Refining a nanobody against a PilZ domain protein

The binder covers a patch of strand and loop on a PilZ domain-containing protein from Arhodomonas aquaeolei, where aromatic and aliphatic side chains lie among polar ones. All structures here are computed, and every statement about binding rests on a prediction, not a measurement.

Target sequence: MRDARRRPRDVVGQFFPIHHRETGALVGYLTDVSVDGGMLEAHEPLDSGEVYPLELVLETPVDGTDRIAFDARCVWAHKERNAVFHRVGFELVSEDDTVRRQLRAVAERFRLDP

Starting nanobody sequence: DVQLVESGGGLVQPGGSLRLSCAASESLPSNVPLAWYRQGPGEQRELVAVIIEGDKPLYADSVKGRFTISRDNAKNMVYLLMSNLRPEDTAVYYCNRFWRGPWGQGTQVTVSS

Here is the predicted structure of the unmutated complex.
């Protein structure tokens, strides 16, 4: 018989919205971060080779930061059969070490790796 | 902490309809994506429908035109209206915020003649 007083501490599903910095429009959701790039799920296709001015918006700040602006080049975009979102692999265009450290901190905090 | 609890599953004949409900323990901001997933026998859990920022619904192709996701913020509810059900829709259905949380018990939908 289960112990009714033992409930898992639910880490409520966390989301990592990515907006286009110039239009403010939602582009998609960050799913993976690597050393020089990452992956996101977009509700519209992105163009391979194109550089996008993006902003990650955090529900819970990480190291005192709740918004991370970065430029990303779309390296590949693919929609699996029956998928809801397009998967987009991107590389960071910025040489700003602060942005890279911030994204790495987010990835470590929330385990954003494949 | 927000708890999300699924209900409304059952046994239905092909071509039938069901409405699944997902009760949230407290209201959620409208920008929080809410989703329905399903897991069929021997299959991986898959995203079926999501309502994203701006109350925009998105669907897997296999359910487009048959399923409708909606939310009622006044009642802290998310729904999945399923129509024209097929045997391949048989699965345990789960409601969650975006794909990254602990999963609930789900609600079983069985489509069988």
């Amino acid at each position: 018989m289960r112990d009714a007083r033992r409930r898992p501490r639910d880490v409520v599903g966390q989301f990592f919205p990515i907006h286009h910095r110039e239009t403010g429009a939602l582009v998609g959701y960050l799913t993976d971060v690597s050393v020089d790039g990452g992956m996101l799920e977009a509700h519209e296709p992105l163009d391979s080779g194109e550089v996008y001015p993006l902003e990650l918006v955090l529900e819970t700040p990480v190291d005192g930061t709740d918004r991370i602006a970065f430029d990303a080049r779309c390296v590949w975009a693919h929609k699996e059969r029956n998928a809801v979102f397009h998967r987009v692999g991107f590389e960071l265009v910025s040489e700003d070490d602060t942005v890279r450290r911030q994204l790495r901190a987010v990835a470590e905090r929330f385990r954003l790796d494949p | 902490d927000v708890q999300l609890v699924e209900s409304g599953g059952g046994l239905v004949q092909p071509g039938g309809s069901l409405r699944l409900s997902c009760a949230a323990s407290e209201s959620l901001p409208s920008n929080v994506p809410l989703a329905w997933y399903r897991q069929g026998p021997g299959e991986q859990r898959e995203l079926v429908a999501v309502i994203i920022e701006g109350d925009k619904p998105l669907y897997a192709d296999s359910v487009k035109g048959r399923f409708t996701i909606s939310r009622d913020n006044a009642k802290n509810m998310v729904y999945l209206l399923m129509s024209n059900l097929r045997p391949e829709d048989t699965a345990v259905y789960y409601c969650n915020r975006f794909w990254r949380g602990p999963w609930g018990q789900g609600t079983q939908v069985t489509v069988s003649s």

Residues are numbered sequentially along each chain, not by an antibody scheme. Every swap is in the binder, and the residues it touches are the target's. Each candidate is built from and compared with the working design, the best so far.

The first candidate makes the swap W99R in CDR3, where the tryptophan has no lasting contact with the target. The calculation favors it, and it becomes the working design. Arg99 forms a hydrogen bond to the target's Leu30 backbone and a salt bridge with Glu41, while binder Arg97 and Arg100 settle against Phe15. A long, flexible hydrogen-bond donor probably reaches polar partners that the rigid ring cannot.

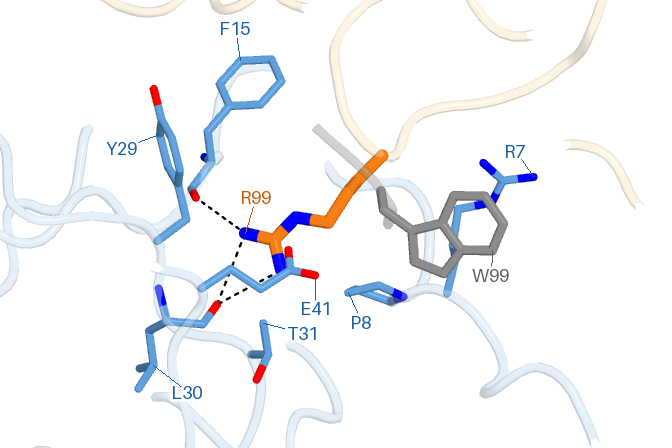
W99R near target Leu30 and Glu41, with the old side chain gray, the new one orange and target residues blue. These views use one predicted model apiece and draw its polar contacts as dashes; the discussion ignores those that don't recur across predictions.

Next comes D55P in CDR2, replacing an aspartate with no steady partner. This candidate is disfavored. Pro55 lies against target Leu26 and His43, but the neighboring binder Lys56 loses its hydrogen bond to His43 and its salt bridge with Glu44. In this setting, the new packing apparently does not repay that loss.

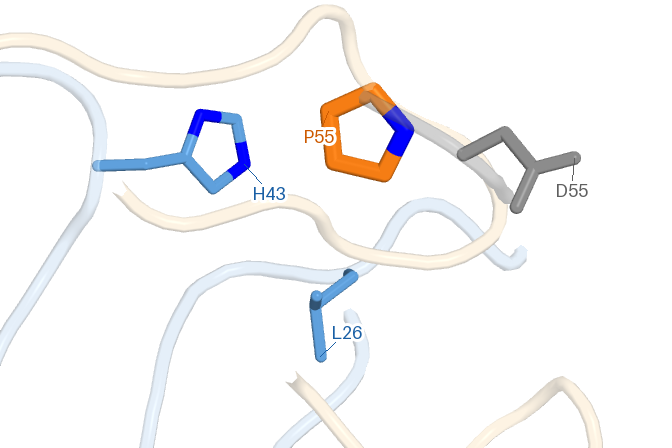
D55P beside target Leu26 and His43, with the old binder laid onto the new pose.

Another candidate combines L28I and N31F in CDR1 with K56P and R99W. Leu28 has no regular contact, Asn31 hydrogen-bonds to target Glu59, Lys56 engages His43 and Glu44, and Arg99 holds Leu30 and Glu41. The calculation strongly disfavors the set and cannot place the binder reliably. Stripping polar contacts from all three CDRs is a plausible cause, though no single swap can be blamed.

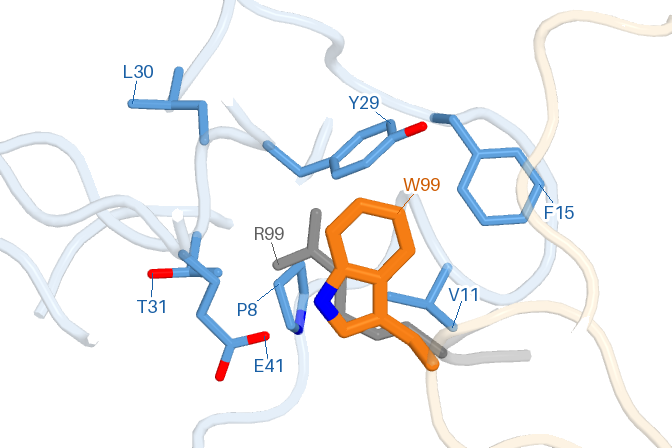
R99W with target Tyr29, Leu30, Thr31 and Glu41.

P33T in CDR1 is paired with Y59K in CDR2. The proline rests on target Phe15 and Tyr29, while the tyrosine only grazes Ala83 and Val84. The pair is heavily disfavored. Thr33 hydrogen-bonds to Tyr29 and Lys59 stays peripheral, but binder positions 32 and 33 both lose Phe15. Proline's ring may suit this aromatic surface better than a hydroxyl does, although the swaps are not separated.

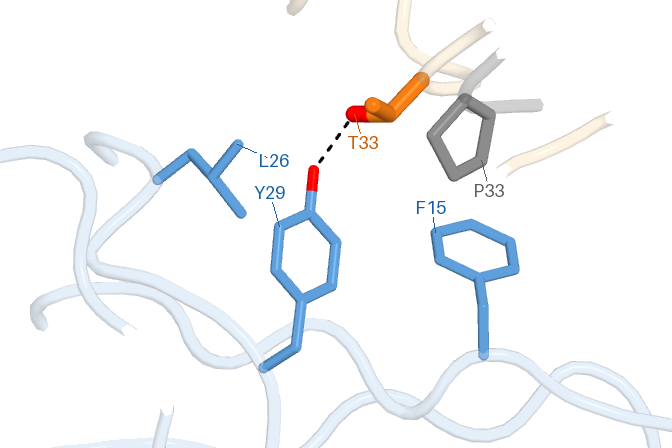
P33T with target Phe15, Leu26 and Tyr29.

K56P is then tried alone, removing the lysine that bonds to target His43 and Glu44. It is disfavored by a wide margin. Pro56 finds no stable partner, and binder Ile52 comes away from Leu26. Proline here gives up the polar contacts with little in return, and its restricted backbone may also distort CDR2.

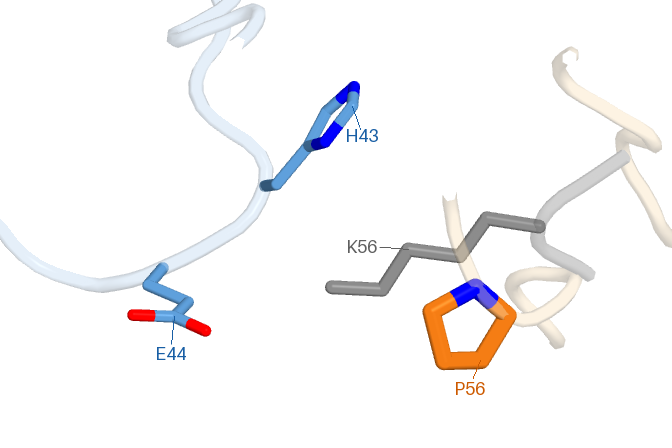
K56P beside target His43 and Glu44.

The next candidate joins I52V to D55P. Ile52 touches target Leu26, Tyr29 and His43, and Asp55 is unengaged. The calculation favors this pair, which enters the working design. Val52 keeps only Leu26, and Pro55 covers Leu26 and His43. Binder Lys56 again loses its bonds, but Arg99 gains Phe15 and Thr31, and Arg100 pairs with target Glu59. Since D55P alone is disfavored, the shorter residue at 52 makes the difference, perhaps by leaving room for the proline to seat.

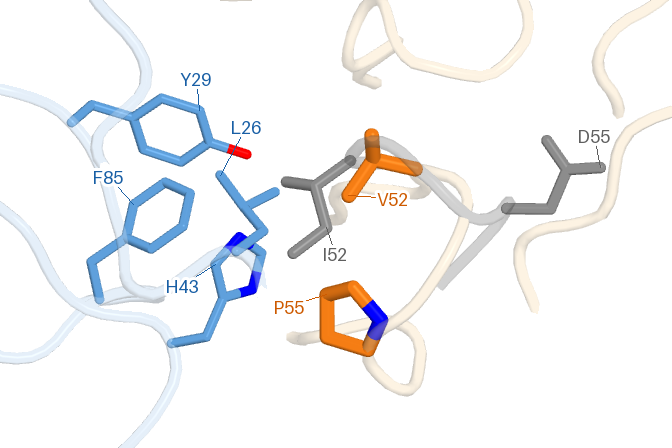
I52V and D55P with target Leu26, Tyr29, His43 and Phe85.

V32W, V52W, L58W and R97N follow together. Val32 touches target Phe15, Val52 touches Leu26, Leu58 lies against His43, Val84 and Phe85, and Arg97 has no firm contact. This combination is strongly disfavored. In a shifted pose, Trp32 spreads over Phe15 and its neighbors, Trp52 reaches His43, Val84 and Phe85, Trp58 keeps Val84, and Asn97 bonds to the Gly13 backbone. However, binder Leu47 and Val50 lose their hold on the Val84 and Phe85 patch. The bulky rings probably prop the binder out of its former seat.

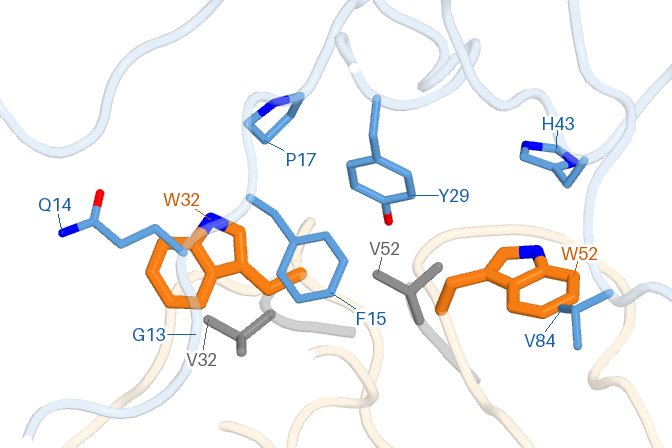
V32W and V52W with target residues including Phe15, Pro17, His43 and Val84.

V50T in CDR2 comes with G101H in CDR3. The valine contacts target Phe85, and the glycine just brushes Asp10. The calculation shows no clear preference, so the working design stands. Thr50 still meets Phe85, presumably because threonine has nearly the shape of valine, and His101 remains on the fringe by Asp10 and Val11.

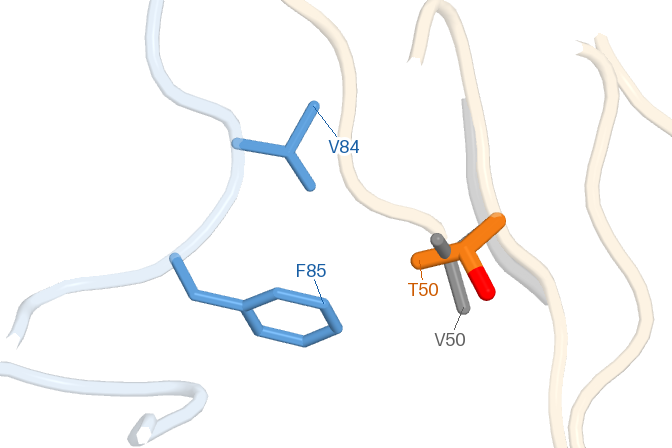
V50T beside target Val84 and Phe85.

A further candidate carries N31R, L58G, F98L and R100H. Asn31 now only skims target Phe15, Leu58 touches His43, Val84 and Phe85, Phe98 touches Tyr29 and Phe85, and Arg100 contacts Gln14 and pairs with Glu59. The set is favored, and all four swaps are carried forward. The pose shifts: Arg31 takes over the salt bridge to Glu59, His100 disengages, Leu98 keeps both aromatic partners, and Gly58 hardly meets Val84. Binder Val32 gains Val12, and Arg97 bonds to the Val11 backbone. Smaller side chains may let the binder rock toward this loop, but the credit belongs to the group.

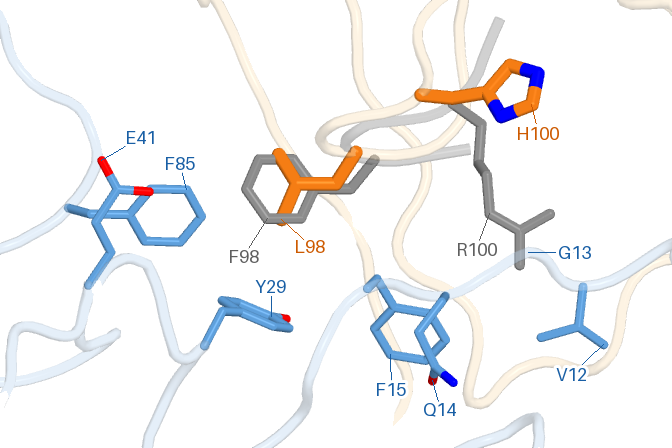
F98L and R100H with target residues including Gln14, Tyr29 and Phe85.

P29H, R31A, Y59K and L98K are tested next. Binder Pro29 rests on Val12, Arg31 pairs with target Glu59, Tyr59 skims Ala83 and Val84, and Leu98 sits against target Tyr29 and Phe85. The calculation disfavors them. As the pose moves, His29 loses contact, Ala31 meets Pro17 and Leu26, Lys59 stays marginal, and Lys98 turns to Gln14. Losing the salt bridge and putting a charge at a hydrophobic site could both contribute.

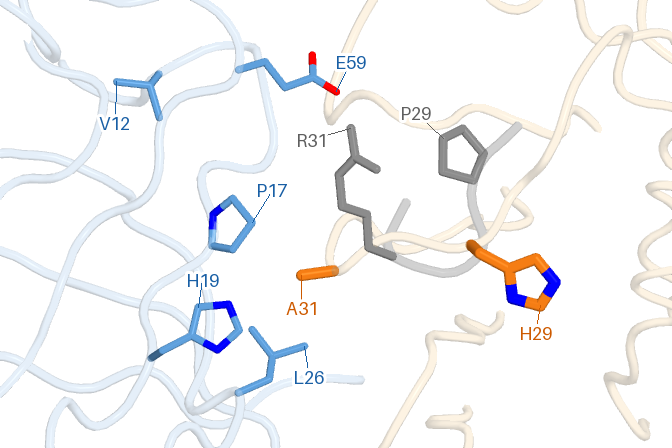
R31A and P29H with target residues including Val12, Leu26 and Glu59.

P55Y and G58A alter the proline lying on target Leu26 and His43 and the glycine near Val84. The result is sharply disfavored. Tyr55 touches Leu26 and bonds to its backbone but leaves His43, while Ala58 adds little contact. Binder Val32 and Arg97 also release Val12 and Val11, suggesting that added bulk in CDR2 disturbs the fit elsewhere.

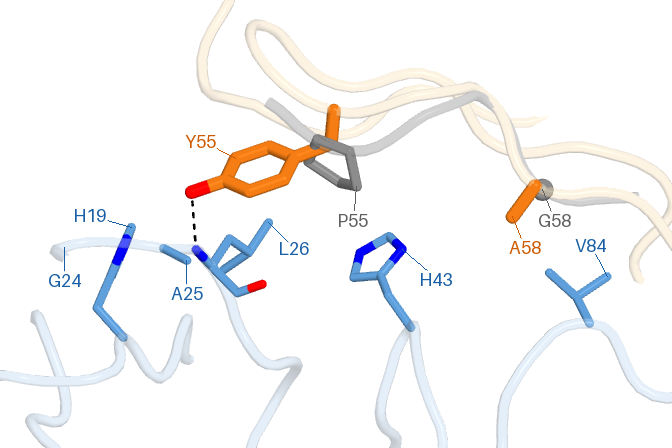
P55Y and G58A with target residues including Leu26, His43 and Val84.

V50M lengthens the binder side chain that meets target Phe85. The calculation disfavors it by a large margin. Met50 keeps Phe85 and adds His43, yet the binder's Val32 and Arg97 again lose Val12 and Val11. Given that threonine was tolerated earlier, this site seems to need a compact side chain, and a longer one may act as a wedge.

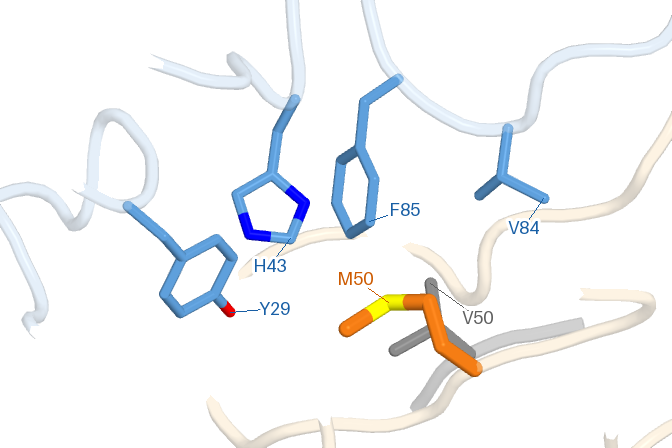
V50M with target Tyr29, His43, Val84 and Phe85.

Another set comprises R31T, V32T, K56P and R99F. Arg31 pairs with target Glu59, Val32 touches Val12, Lys56 is by now free, and Arg99 bonds to the Leu30 backbone and leans on Thr31. This candidate is disfavored. In an altered pose, binder Thr31 has no partner, Thr32 moves to Phe15, Pro56 grazes Glu44, and Phe99 lies against target Tyr29. The new packing probably fails to replace the arginines' polar bonds.

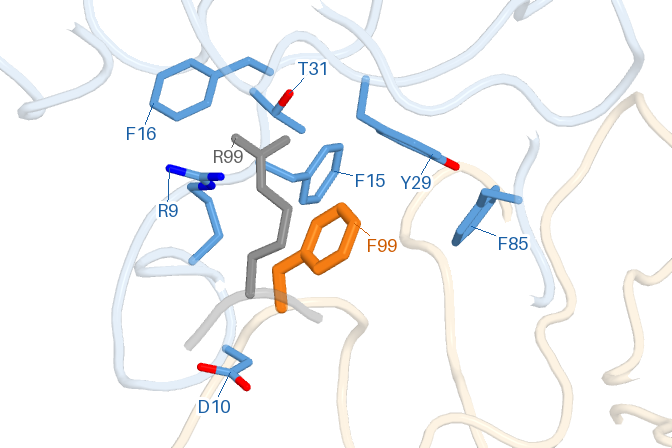
R99F with target residues including Phe15, Tyr29 and Thr31.

V32N, P33A, V52I and P55R change binder residues that touch, respectively, Val12, Phe15 with Tyr29, Leu26, and Leu26 with His43. The calculation strongly disfavors the combination. Arg55 bonds to the Leu26 backbone, His43 and Glu44, and Ile52 keeps Leu26, but Asn32 makes little contact and Ala33 retains only Phe15. The pose shifts, and binder Arg31, Arg97 and Arg99 lose their established bonds. A well-connected new residue apparently cannot offset losses across the interface.

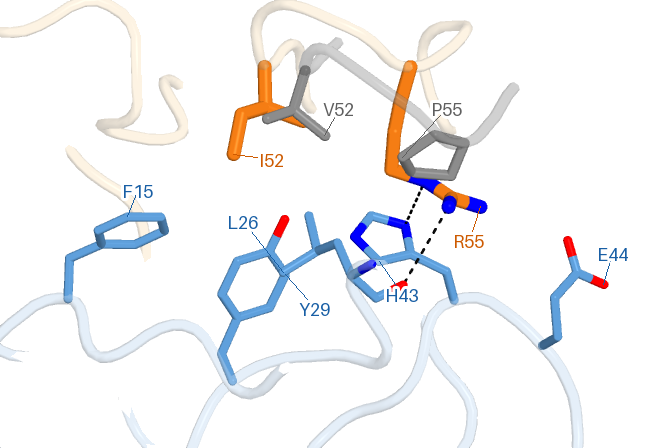
P55R and V52I with target residues including Leu26, His43 and Glu44.

R99H, made alone, replaces the arginine that meets the target's Leu30 backbone and Thr31. It is disfavored. His99 holds no lasting contact, and no other contact is lost. Histidine is likely too short to reach the strand, in keeping with the earlier advantage of arginine over tryptophan.

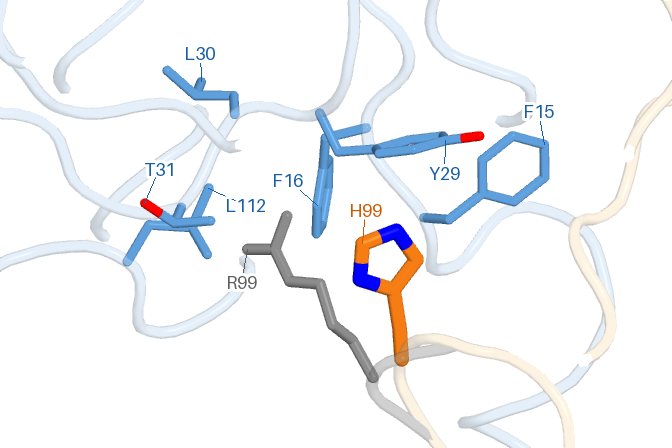
R99H with target residues including Tyr29, Leu30 and Thr31.

P55D restores the original aspartate in place of the proline on target Leu26 and His43. The reversion is heavily disfavored. Asp55 scarcely reaches Leu26, the pose shifts, and binder Val52, Val32 and Arg97 lose Leu26, Val12 and Val11. Proline, a liability when first introduced beside Ile52, now appears to steady the whole arrangement.

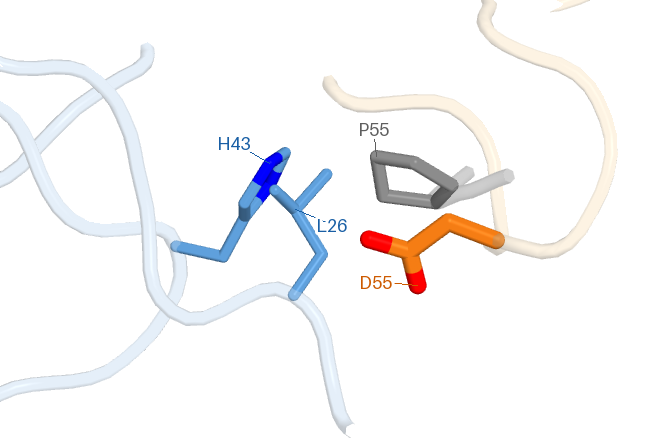
P55D beside target Leu26 and His43.

The best design overall therefore carries N31R, I52V, D55P, L58G, F98L, W99R and R100H. The calculation favors it greatly over the starting nanobody, and its interface is predicted with confidence.

Final sequence: DVQLVESGGGLVQPGGSLRLSCAASESLPSRVPLAWYRQGPGEQRELVAVIVEGPKPGYADSVKGRFTISRDNAKNMVYLLMSNLRPEDTAVYYCNRLRHGPWGQGTQVTVSS

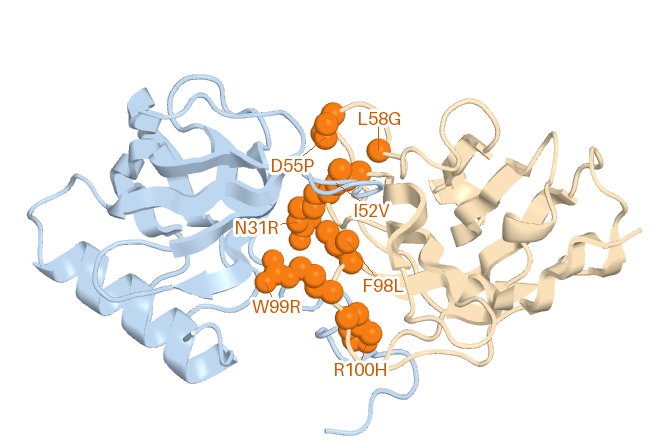
The final complex, with the target pale blue, the binder pale orange and side chains that differ from the start as orange spheres.

Against this target, the predictions favor compact nonpolar side chains across the hydrophobic patch. Binder Pro33 lies on Phe15 and Tyr29, Leu98 on Tyr29 and Phe85, and Val50 on Phe85, where threonine also appears acceptable. Val52 and Pro55 work as a pair over Leu26 and His43. The framework contributes throughout, with Leu47 on Val84 and Phe85, and Asp61 and Ser62 bonding to Asn82, though none of these was varied.

Around that core, the predictions favor long hydrogen-bond donors. The best supported is binder Arg99, reaching the target's Leu30 backbone. Arg31 pairs with target Glu59 and Arg97 meets the Val11 backbone, beside binder Pro29 and Val32 on Val12. The changes to avoid are extra bulk in CDR2, rings at position 99, proline at 56, and loss of Pro55 once Val52 is present. A swap that adds local contacts is often disfavored when the binder also loses its hold on the target's Val11 and Val12 loop.